The target was a bacterial PIN domain-containing protein.

Target sequence: MRVLIDTHVFIWWTSDVKKLSSRVHDLLLNPSTEAILSMVSIWEMQIKLSLGKLQFRTALSELVDDEINRNRIELLPLSLSHIYALSNLPNHHRDPFDRILIAQSMDEDLQILSIDEKFDAYGVKRLW

Starting nanobody (VHH), numbered sequentially along the chain: QVQLQESGGGLVQAGGSLRLSCAASGRTDSNYLMGWFRQAPGKEREFVATIVLSIDTTYYTDSVKGRFTISRDNAKNTVYLQMNSLKPDDTAVYYCAASGGLYRLFRRSDVYDYWGQGTQVTVSS

Structure prediction before any mutation:
């Protein structure tokens, strides 16, 4: 199973695993799960760190490297097809990072791990 | 910076039981996984069981499911392995291991940062 991890799920996975649902927790610990992190989520975390709205025990680059190398997290680069897919989304959603993740989920045909029920309105396959 | 001390190993007849203990000391407040590996003579070290300390979720290798139970005592920073219905194939040196991170590949020994010295378990026919 291939799953796209939203930014909050990644933050909780690395820092506060108790906030994950039992379903998301079990999916991520299943060795058959292909867990995918968008570079857009890394960009969002970098912004939050710079604003003092997020803290990690290590540098973000070290955390991401460890998750890739020791936890087999796969990175999804941002492509033009992801960006152009935004034109098919309703314009009333306000978080540009969430909109890109939705577009990537649709364009790449990925299920998404997220607590945010608002994602359901776009027809993405959300797991929680 | 974390030290692990196993105890409770020994000789037991097939069908018998043993309880292994692993006491953790040092800077244990960042441990996410604690578990057990074993190594029989001439074989590679293999995963037995682990517990995710933050949520008490447990995982076992298939050959011990239903016979072994991992548990912990938070007050003493101690993890236990209750081994029931022991078989000669369970004979091995049992190692306690701990990790400073939560890893999806927790069956792999290289994601565990700290190791005990091992305790011998021998199951006779």
């Amino acid at each position: 199973m291939r799953v796209l991890i939203d930014t909050h799920v990644f933050i909780w996975w690395t820092s506060d695993v108790k906030k994950l649902s039992s379903r998301v927790h079990d999916l991520l610990l299943n060795p058959s799960t292909e867990a995918i992190l968008s570079m857009v989520s890394i960009w969002e975390m970098q912004i939050k760190l710079s604003l003092g709205k997020l803290q990690f025990r290590t540098a973000l680059s070290e955390l991401v490297d460890d998750e890739i190398n020791r936890n087999r997290i796969e990175l999804l680069p941002l492509s033009l097809s992801h960006i152009y897919a935004l034109s098919n989304l309703p314009n009333h959603h306000r978080d540009p990072f969430d909109r890109i993740l939705i577009a990537q989920s649709m364009d790449e045909d990925l299920q998404i791990l997220s607590i945010d029920e608002k994602f359901d309105a776009y027809g993405v396959k959300r797991l929680w | 910076q974390v030290q692990l001390q196993e105890s409770g190993g020994g000789l037991v007849q097939a069908g018998g039981s043993l309880r292994l203990s692993c006491a953790a000391s040092g800077r244990t407040d960042s441990n996410y996984l604690m578990g057990w590996f074993r190594q029989a003579p001439g074989k590679e070290r293999e995963f037995v069981a682990t517990i995710v300390l933050s949520i008490d979720t447990t995982y076992y290798t298939d050959s011990v499911k239903g016979r072994f139970t991992i548990s912990r005592d938070n007050a003493k920073n101690t993890v236990y392995l209750q081994m029931n219905s022991l078989k000669p194939d369970d004979t091995a040196v049992y190692y306690c291991a701990a990790s400073g991170g939560l890893y999806r590949l927790f069956r792999r020994s290289d994601v565990y940062d700290y190791w005990g010295q091992g305790t011998q378990v021998t199951v006779s026919s």

All structures and changes in binding described here were predicted by computation, not observed in experiments.

## Variant 1: I55F/L102A

Applied to the starting design, I55F/L102A was predicted to favor binding. In CDR2, I55 had rested against target K18 and H25, whereas the broader F55 ring covered V17, S22 and H25. In CDR3, the smaller A102 gave up target V17 but kept its contact with W13 and its backbone hydrogen bond to N71. Binder Y32 also gained a hydrogen bond to target H25, and binder V52 settled against that histidine. The substitutions may have been complementary, with one taking over V17 from the other. This variant became the current lead.

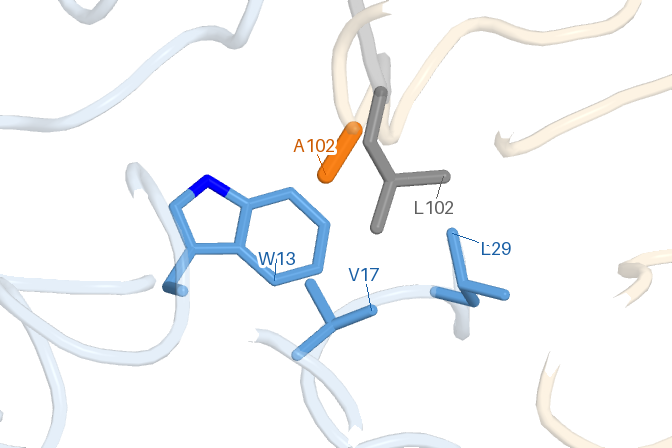
L102A beside target W13, V17 and L29, with the old side chain in gray, the new one in orange and target residues in blue. In every panel, a dashed line is a polar contact in that particular model; the description keeps to bonds found in a majority of the models.

## Variant 2: Y32W/L105S

According to the model, Y32W/L105S likely diminished binding severely, and no reliable complex emerged. In CDR1, Y32 had lain against target V17 and H25, hydrogen-bonding to the latter, while L105 in CDR3 had touched target R72. Tryptophan is bulkier and lacks the tyrosine hydroxyl, and serine offers little nonpolar surface, so either could have been responsible. The lead was unchanged.

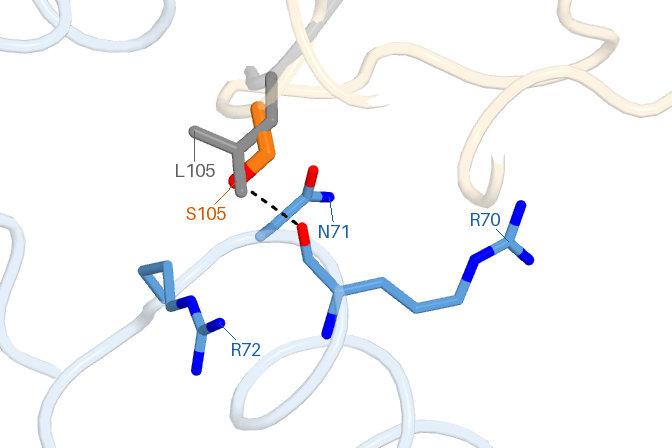
L105S with target R70, N71 and R72.

## Variant 3: L105F

When the binder took on L105F, its predicted engagement with the target was enhanced. Leucine had reached only target R72, but phenylalanine also met P31 and N71. A flat ring suits proline and the long stem of arginine, and this wider coverage probably explained the gain. Smaller shifts followed: binder Y32 reached target L29, and binder R104 traded a hydrogen bond to the target backbone at R72 for one at N30. L105F was carried forward.

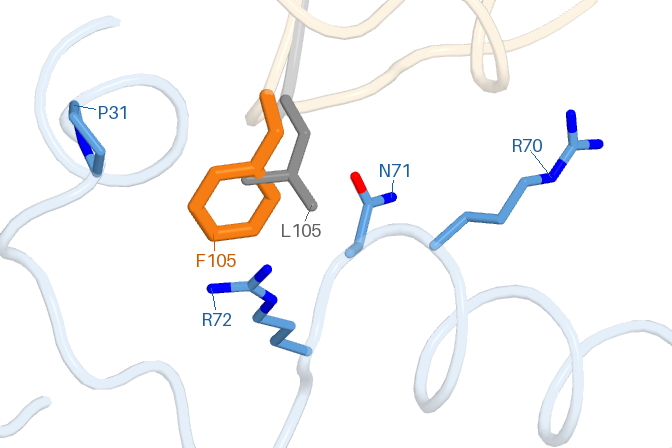
L105F with target P31, R70, N71 and R72.

## Variant 4: Y32N/Y103V/R108N/D110P

Within the binder's loops, Y32N/Y103V/R108N/D110P was computed to disfavor binding heavily, leaving the docking uncertain. Y32N removed the ring that had met target V17, H25 and L29. Valine could not reproduce the hydrogen bonds from Y103 to target D66 and R70, and proline would constrain the backbone where D110 had bonded to R70. Any relief from removing the positive charge of R108 near target R72 was apparently outweighed. The variant was dropped.

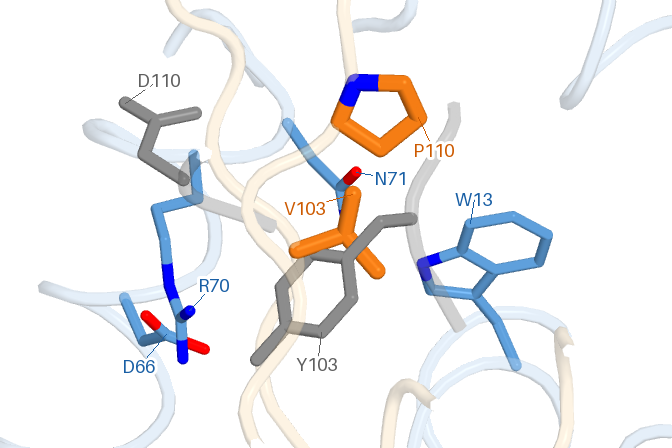
Y103V and D110P, laid onto the earlier design's pose, with target W13, D66, R70 and N71.

## Variant 5: S30K/F105I

Introduced into the current lead, S30K/F105I strongly disfavored predicted binding, and the binder could not be placed with confidence. S30 had only grazed target R57, where lysine might bring charge repulsion. Isoleucine, branched close to the backbone, may have been unable to span target P31, N71 and R72 as F105 had. Neither substitution was kept.

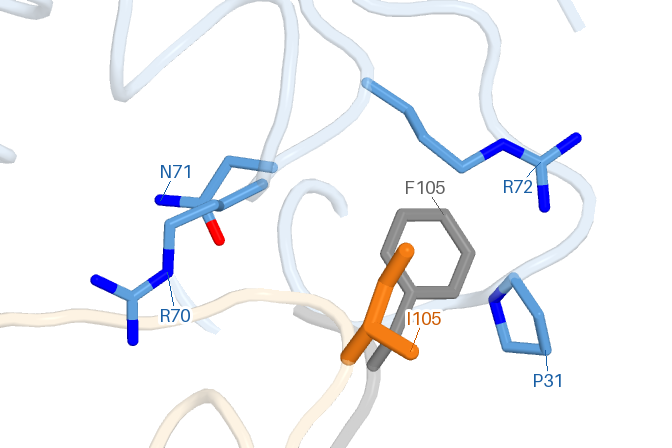
F105I with target P31, R70, N71 and R72.

## Variant 6: Y32N/F55T

By the model's account, Y32N/F55T likely weakened binding a great deal. Both aromatic residues had covered target V17 and H25. N32 made no lasting contact, and T55 merely brushed V17 and K18. Binder S54, A102 and D110 also lost their contacts with target K18, W13 and R70, respectively. Small polar side chains seemed poor replacements on this patch, and the lead stood.

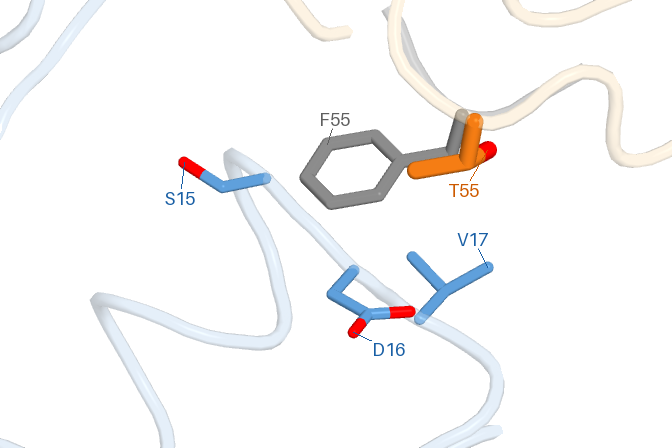
F55T, with the old binder laid onto the new pose, near target S15, D16 and V17.

## Variant 7: F105I/V111L

Once the binder carried F105I/V111L, its modelled engagement was badly impaired, with no dependable binding geometry. V111 had been marginal, just reaching target R70, whereas F105 had covered P31, N71 and R72. F105I had now accompanied the same outcome with different partners, making loss of the ring the likelier cause, though it was never tested alone. The variant was set aside.

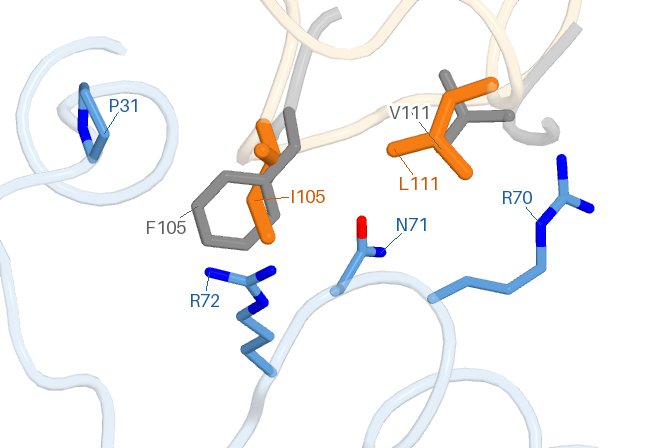
F105I and V111L with target P31, R70, N71 and R72.

## Variant 8: Y32I/S54T/F105L/D113E

Across the three CDRs, Y32I/S54T/F105L/D113E was predicted to disfavor binding sharply. I32 held none of the tyrosine's contacts, and L105 retreated to target R72 alone. E113 kept the aspartate's charge but not its salt bridge to target R70, while position 54 shifted from target K18 to V17. Binder Y59 also lost target L29, and Y103 lost its bond to D66. These chemically mild exchanges suggested that shape mattered as well as hydrophobicity or charge. None was retained.

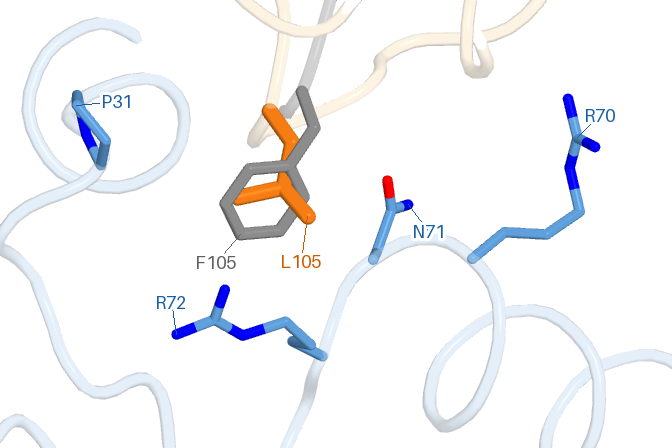
F105L with target P31, R70, N71 and R72.

## Variant 9: S54Y/Y103R

Added to the current lead, S54Y/Y103R favored binding in the prediction. S54 had touched target K18, and the larger Y54 lay against V17. R103 gave up the tyrosine's hydrogen bonds to target D66 and R70 and placed a positive charge near R70, while binder Y32 lost target L29. The contacts did not readily explain the gain, although the added aromatic surface or the nearby acidic D66 may have helped. Both substitutions were carried forward.

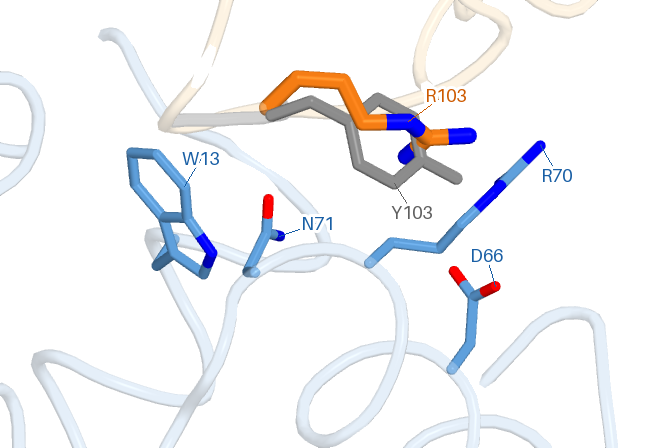
Y103R with target W13, D66, R70 and N71.

## Variant 10: D113R

The model indicated that D113R likely diminished binding. D113 in CDR3 had formed a salt bridge with target R70, and arginine put a like charge there instead. Since this was the only substitution, exchanging attraction for repulsion was a reasonable explanation. The lead kept D113.

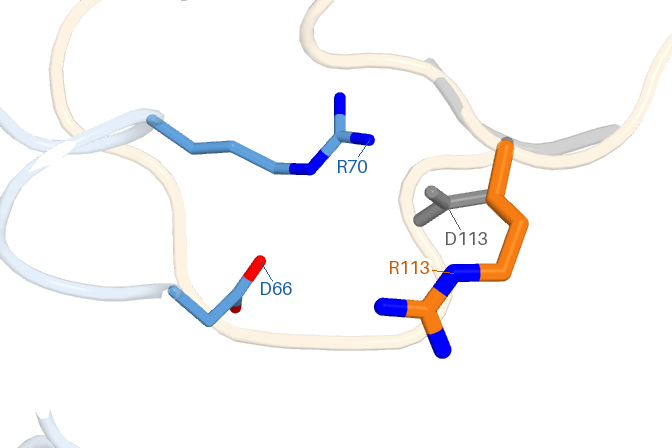
D113R with target D66 and R70.

## Variant 11: V52W/R103H

With V52W/R103H in the binder, predicted engagement was greatly impaired and no trustworthy pose remained. V52 had sat against target H25, where tryptophan may have crowded the neighboring binder rings. Histidine is shorter than arginine and mostly uncharged, so it may have served less well near target D66. The effects could not be separated, and the variant was dropped.

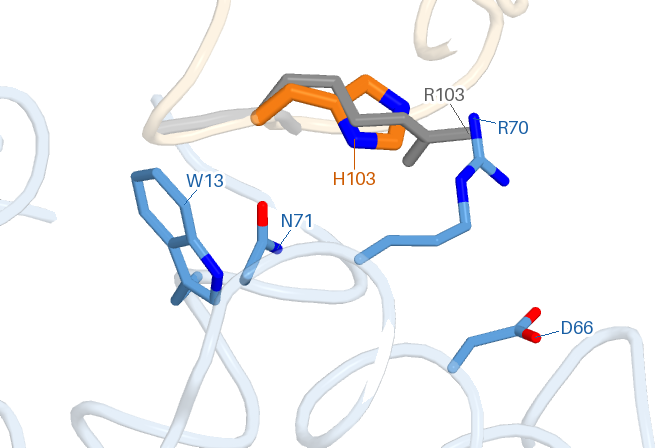
R103H with target W13, D66, R70 and N71.

## Variant 12: N31L/L33S/V52I/G101W

In the binding region, N31L/L33S/V52I/G101W was computed to favor binding. G101 had made no consistent contact, but W101 reached a new patch formed by target R57, T58 and L63, where an indole can cover both leucine and the arginine stem. Position 52 moved from target H25 to L29, while positions 31 and 33 stayed clear of the target.

Binder G100 gained a backbone hydrogen bond to target R57, and binder R103 a salt bridge to E67. Binder R27 no longer sat near the like-charged R57, although the bridge from D113 to target R70 was lost. W101 was a plausible contributor but was not isolated. This variant became the current lead.

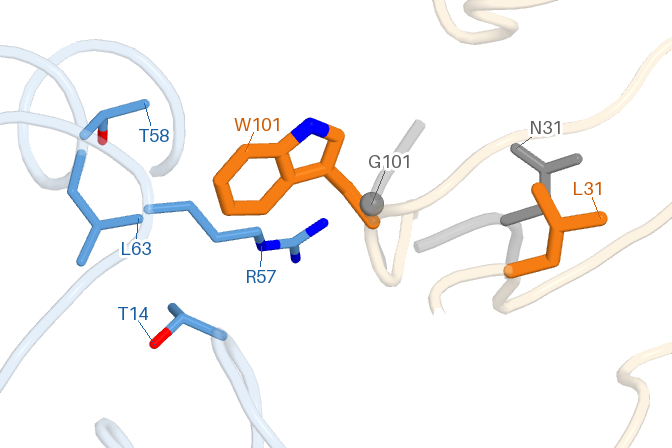
G101W and N31L with target T14, R57, T58 and L63.

## Variant 13: D110Y

Applied to the current lead, D110Y was predicted to disfavor binding severely, and the complex could not be modelled reliably. D110 had hydrogen-bonded to target R70 through its backbone, which tyrosine could in principle also do, so that contact alone did not explain the result. The small acidic side chain may have supported the shape of CDR3, or the ring may not have fitted. D110 was retained.

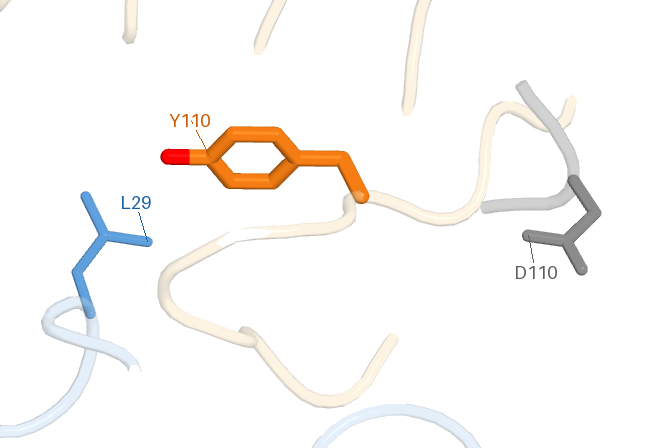
D110Y, laid onto the earlier design's pose, with target L29.

## Variant 14: I52L/Y54E/A102L/V111D

Judging from the model, I52L/Y54E/A102L/V111D likely reduced binding substantially. Whereas I52 had sat firmly on target L29, L52 only skimmed H25 and L29. E54 still touched target K18, D111 remained marginal at R70, and L102 added V17 to the alanine's contacts. Elsewhere, binder R104 and F106 lost target L29, and R103 lost its bridge to E67. Loosening around L29 may have mattered most, but no single substitution could be blamed. The lead was unchanged.

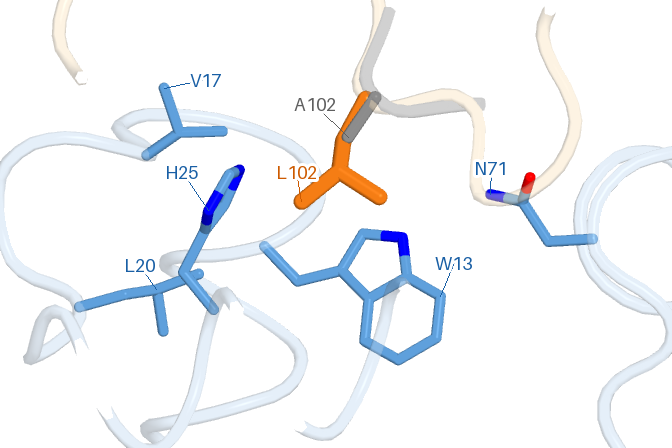
A102L with target W13, V17, L20, H25 and N71.

## Variant 15: S30T/Y32I/Y54N/R104Q

When the binder took on S30T/Y32I/Y54N/R104Q, its computed engagement fell steeply and its placement became uncertain. R104 had lain against target W13, L28, L29 and N71 while hydrogen-bonding to the backbone of L28, N30, T33 and N71. Glutamine probably lacked the reach and donor groups to replace it. The rings at target V17, H25 and K18 also went with Y32I and Y54N, while S30T altered only a glancing contact. The variant was not kept.

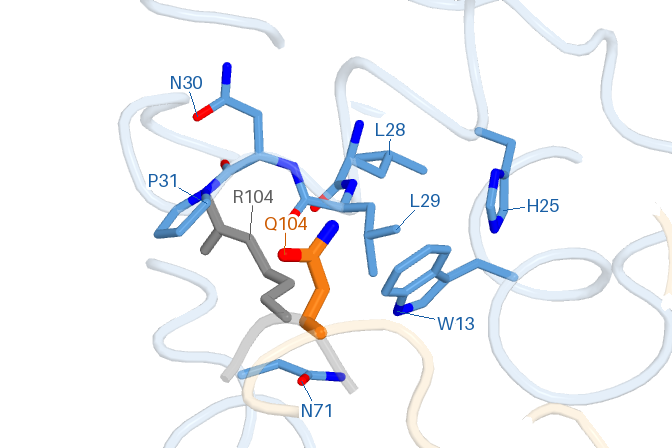
R104Q, laid onto the earlier design's pose, with target W13, L28, L29, N30 and N71.

## Variant 16: Y54S/F55L/R104S/F105G

Within CDR2 and CDR3, Y54S/F55L/R104S/F105G strongly disfavored modelled binding and gave no credible docking. Serine was too short for the backbone bonds of R104, and glycine left no side chain to cover target P31, N71 and R72. Y54S and F55L removed the rings along target V17, K18, S22 and H25. The combined loss of surface probably accounted for the result, and the lead stood.

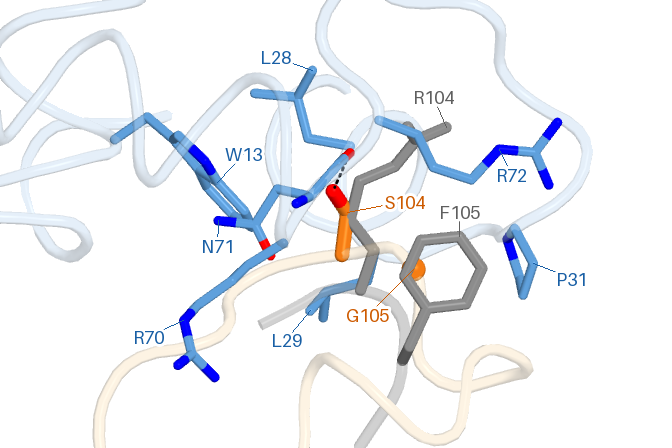
R104S and F105G with target W13, L28, L29, P31, N71 and R72.

## Variant 17: Y32S/G100D/R103Q/R104F

Made on the current lead, Y32S/G100D/R103Q/R104F was expected to disfavor binding heavily, with no well-defined complex. Phenylalanine offered bulk but none of the side-chain hydrogen bonds of R104. Neutral Q103 could not preserve the arginine's salt bridges to target D66 and E67, and S32 lacked the ring that had covered V17 and H25. G100D may also have restricted the backbone that bonded to target R57. The variant was discarded.

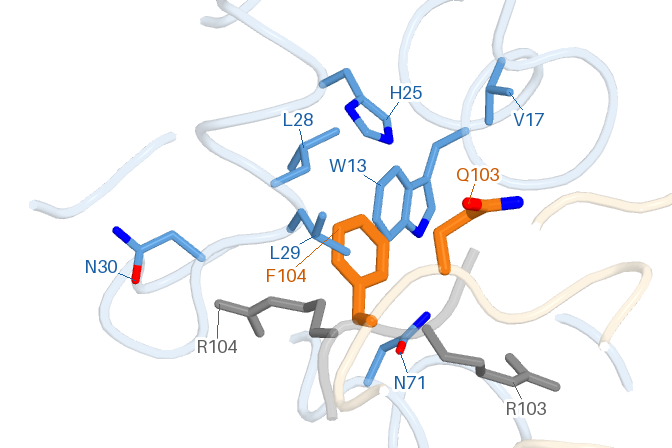
R104F and R103Q, laid onto the earlier design's pose, with target W13, V17, L28, L29 and N71.

## The final design and the target's preferences

The best design overall was variant 12, which carried N31L/L33S/V52I/S54Y/I55F/G101W/L102A/Y103R/L105F. Its predicted binding was far better than that of the starting design, and its interface was modelled with confidence.

Final sequence: QVQLQESGGGLVQAGGSLRLSCAASGRTDSLYSMGWFRQAPGKEREFVATIILYFDTTYYTDSVKGRFTISRDNAKNTVYLQMNSLKPDDTAVYYCAASGWARRFFRRSDVYDYWGQGTQVTVSS

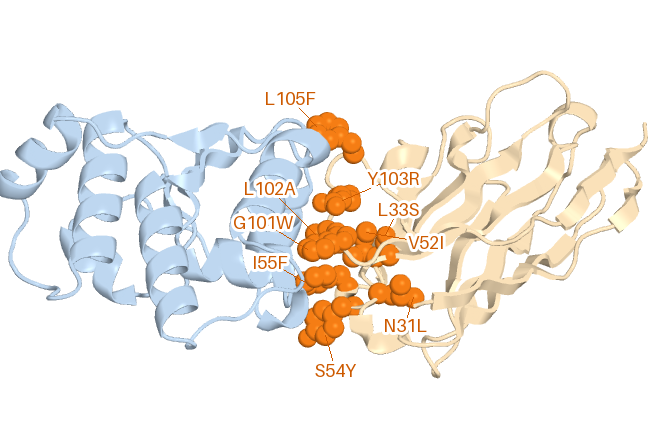
The whole final complex, with the target in pale blue, the binder in pale orange and side chains that differ from the start as orange spheres.

In CDR3, the predictions favored a long hydrogen-bond donor, R104, reaching the target backbone around L28 to T33 and N71. Beside it, they favored an aromatic F105 over target P31, N71 and R72, and a small acidic D110 with its backbone bonded to target R70. The preferences at 105 and 110 were supported by single substitutions. With less certain individual credit, they favored a large W101 at target R57, T58 and L63, a flexible G100, a compact A102 at target W13, and a positive R103 facing target D66 and E67.

On the target's helical surface from V17 to L29, the predictions favored binder rings: Y32 and F55 over V17 and H25, and Y54 at K18. Binder I52, Y59 and F106 supplied hydrophobic cover for target L29.

The predictions argued against tyrosine at binder position 110 and against a positive charge at 113, near target R70. They also disfavored every variant that replaced binder Y32 or R104 or removed the ring from F55 or F105, although those changes always came with others.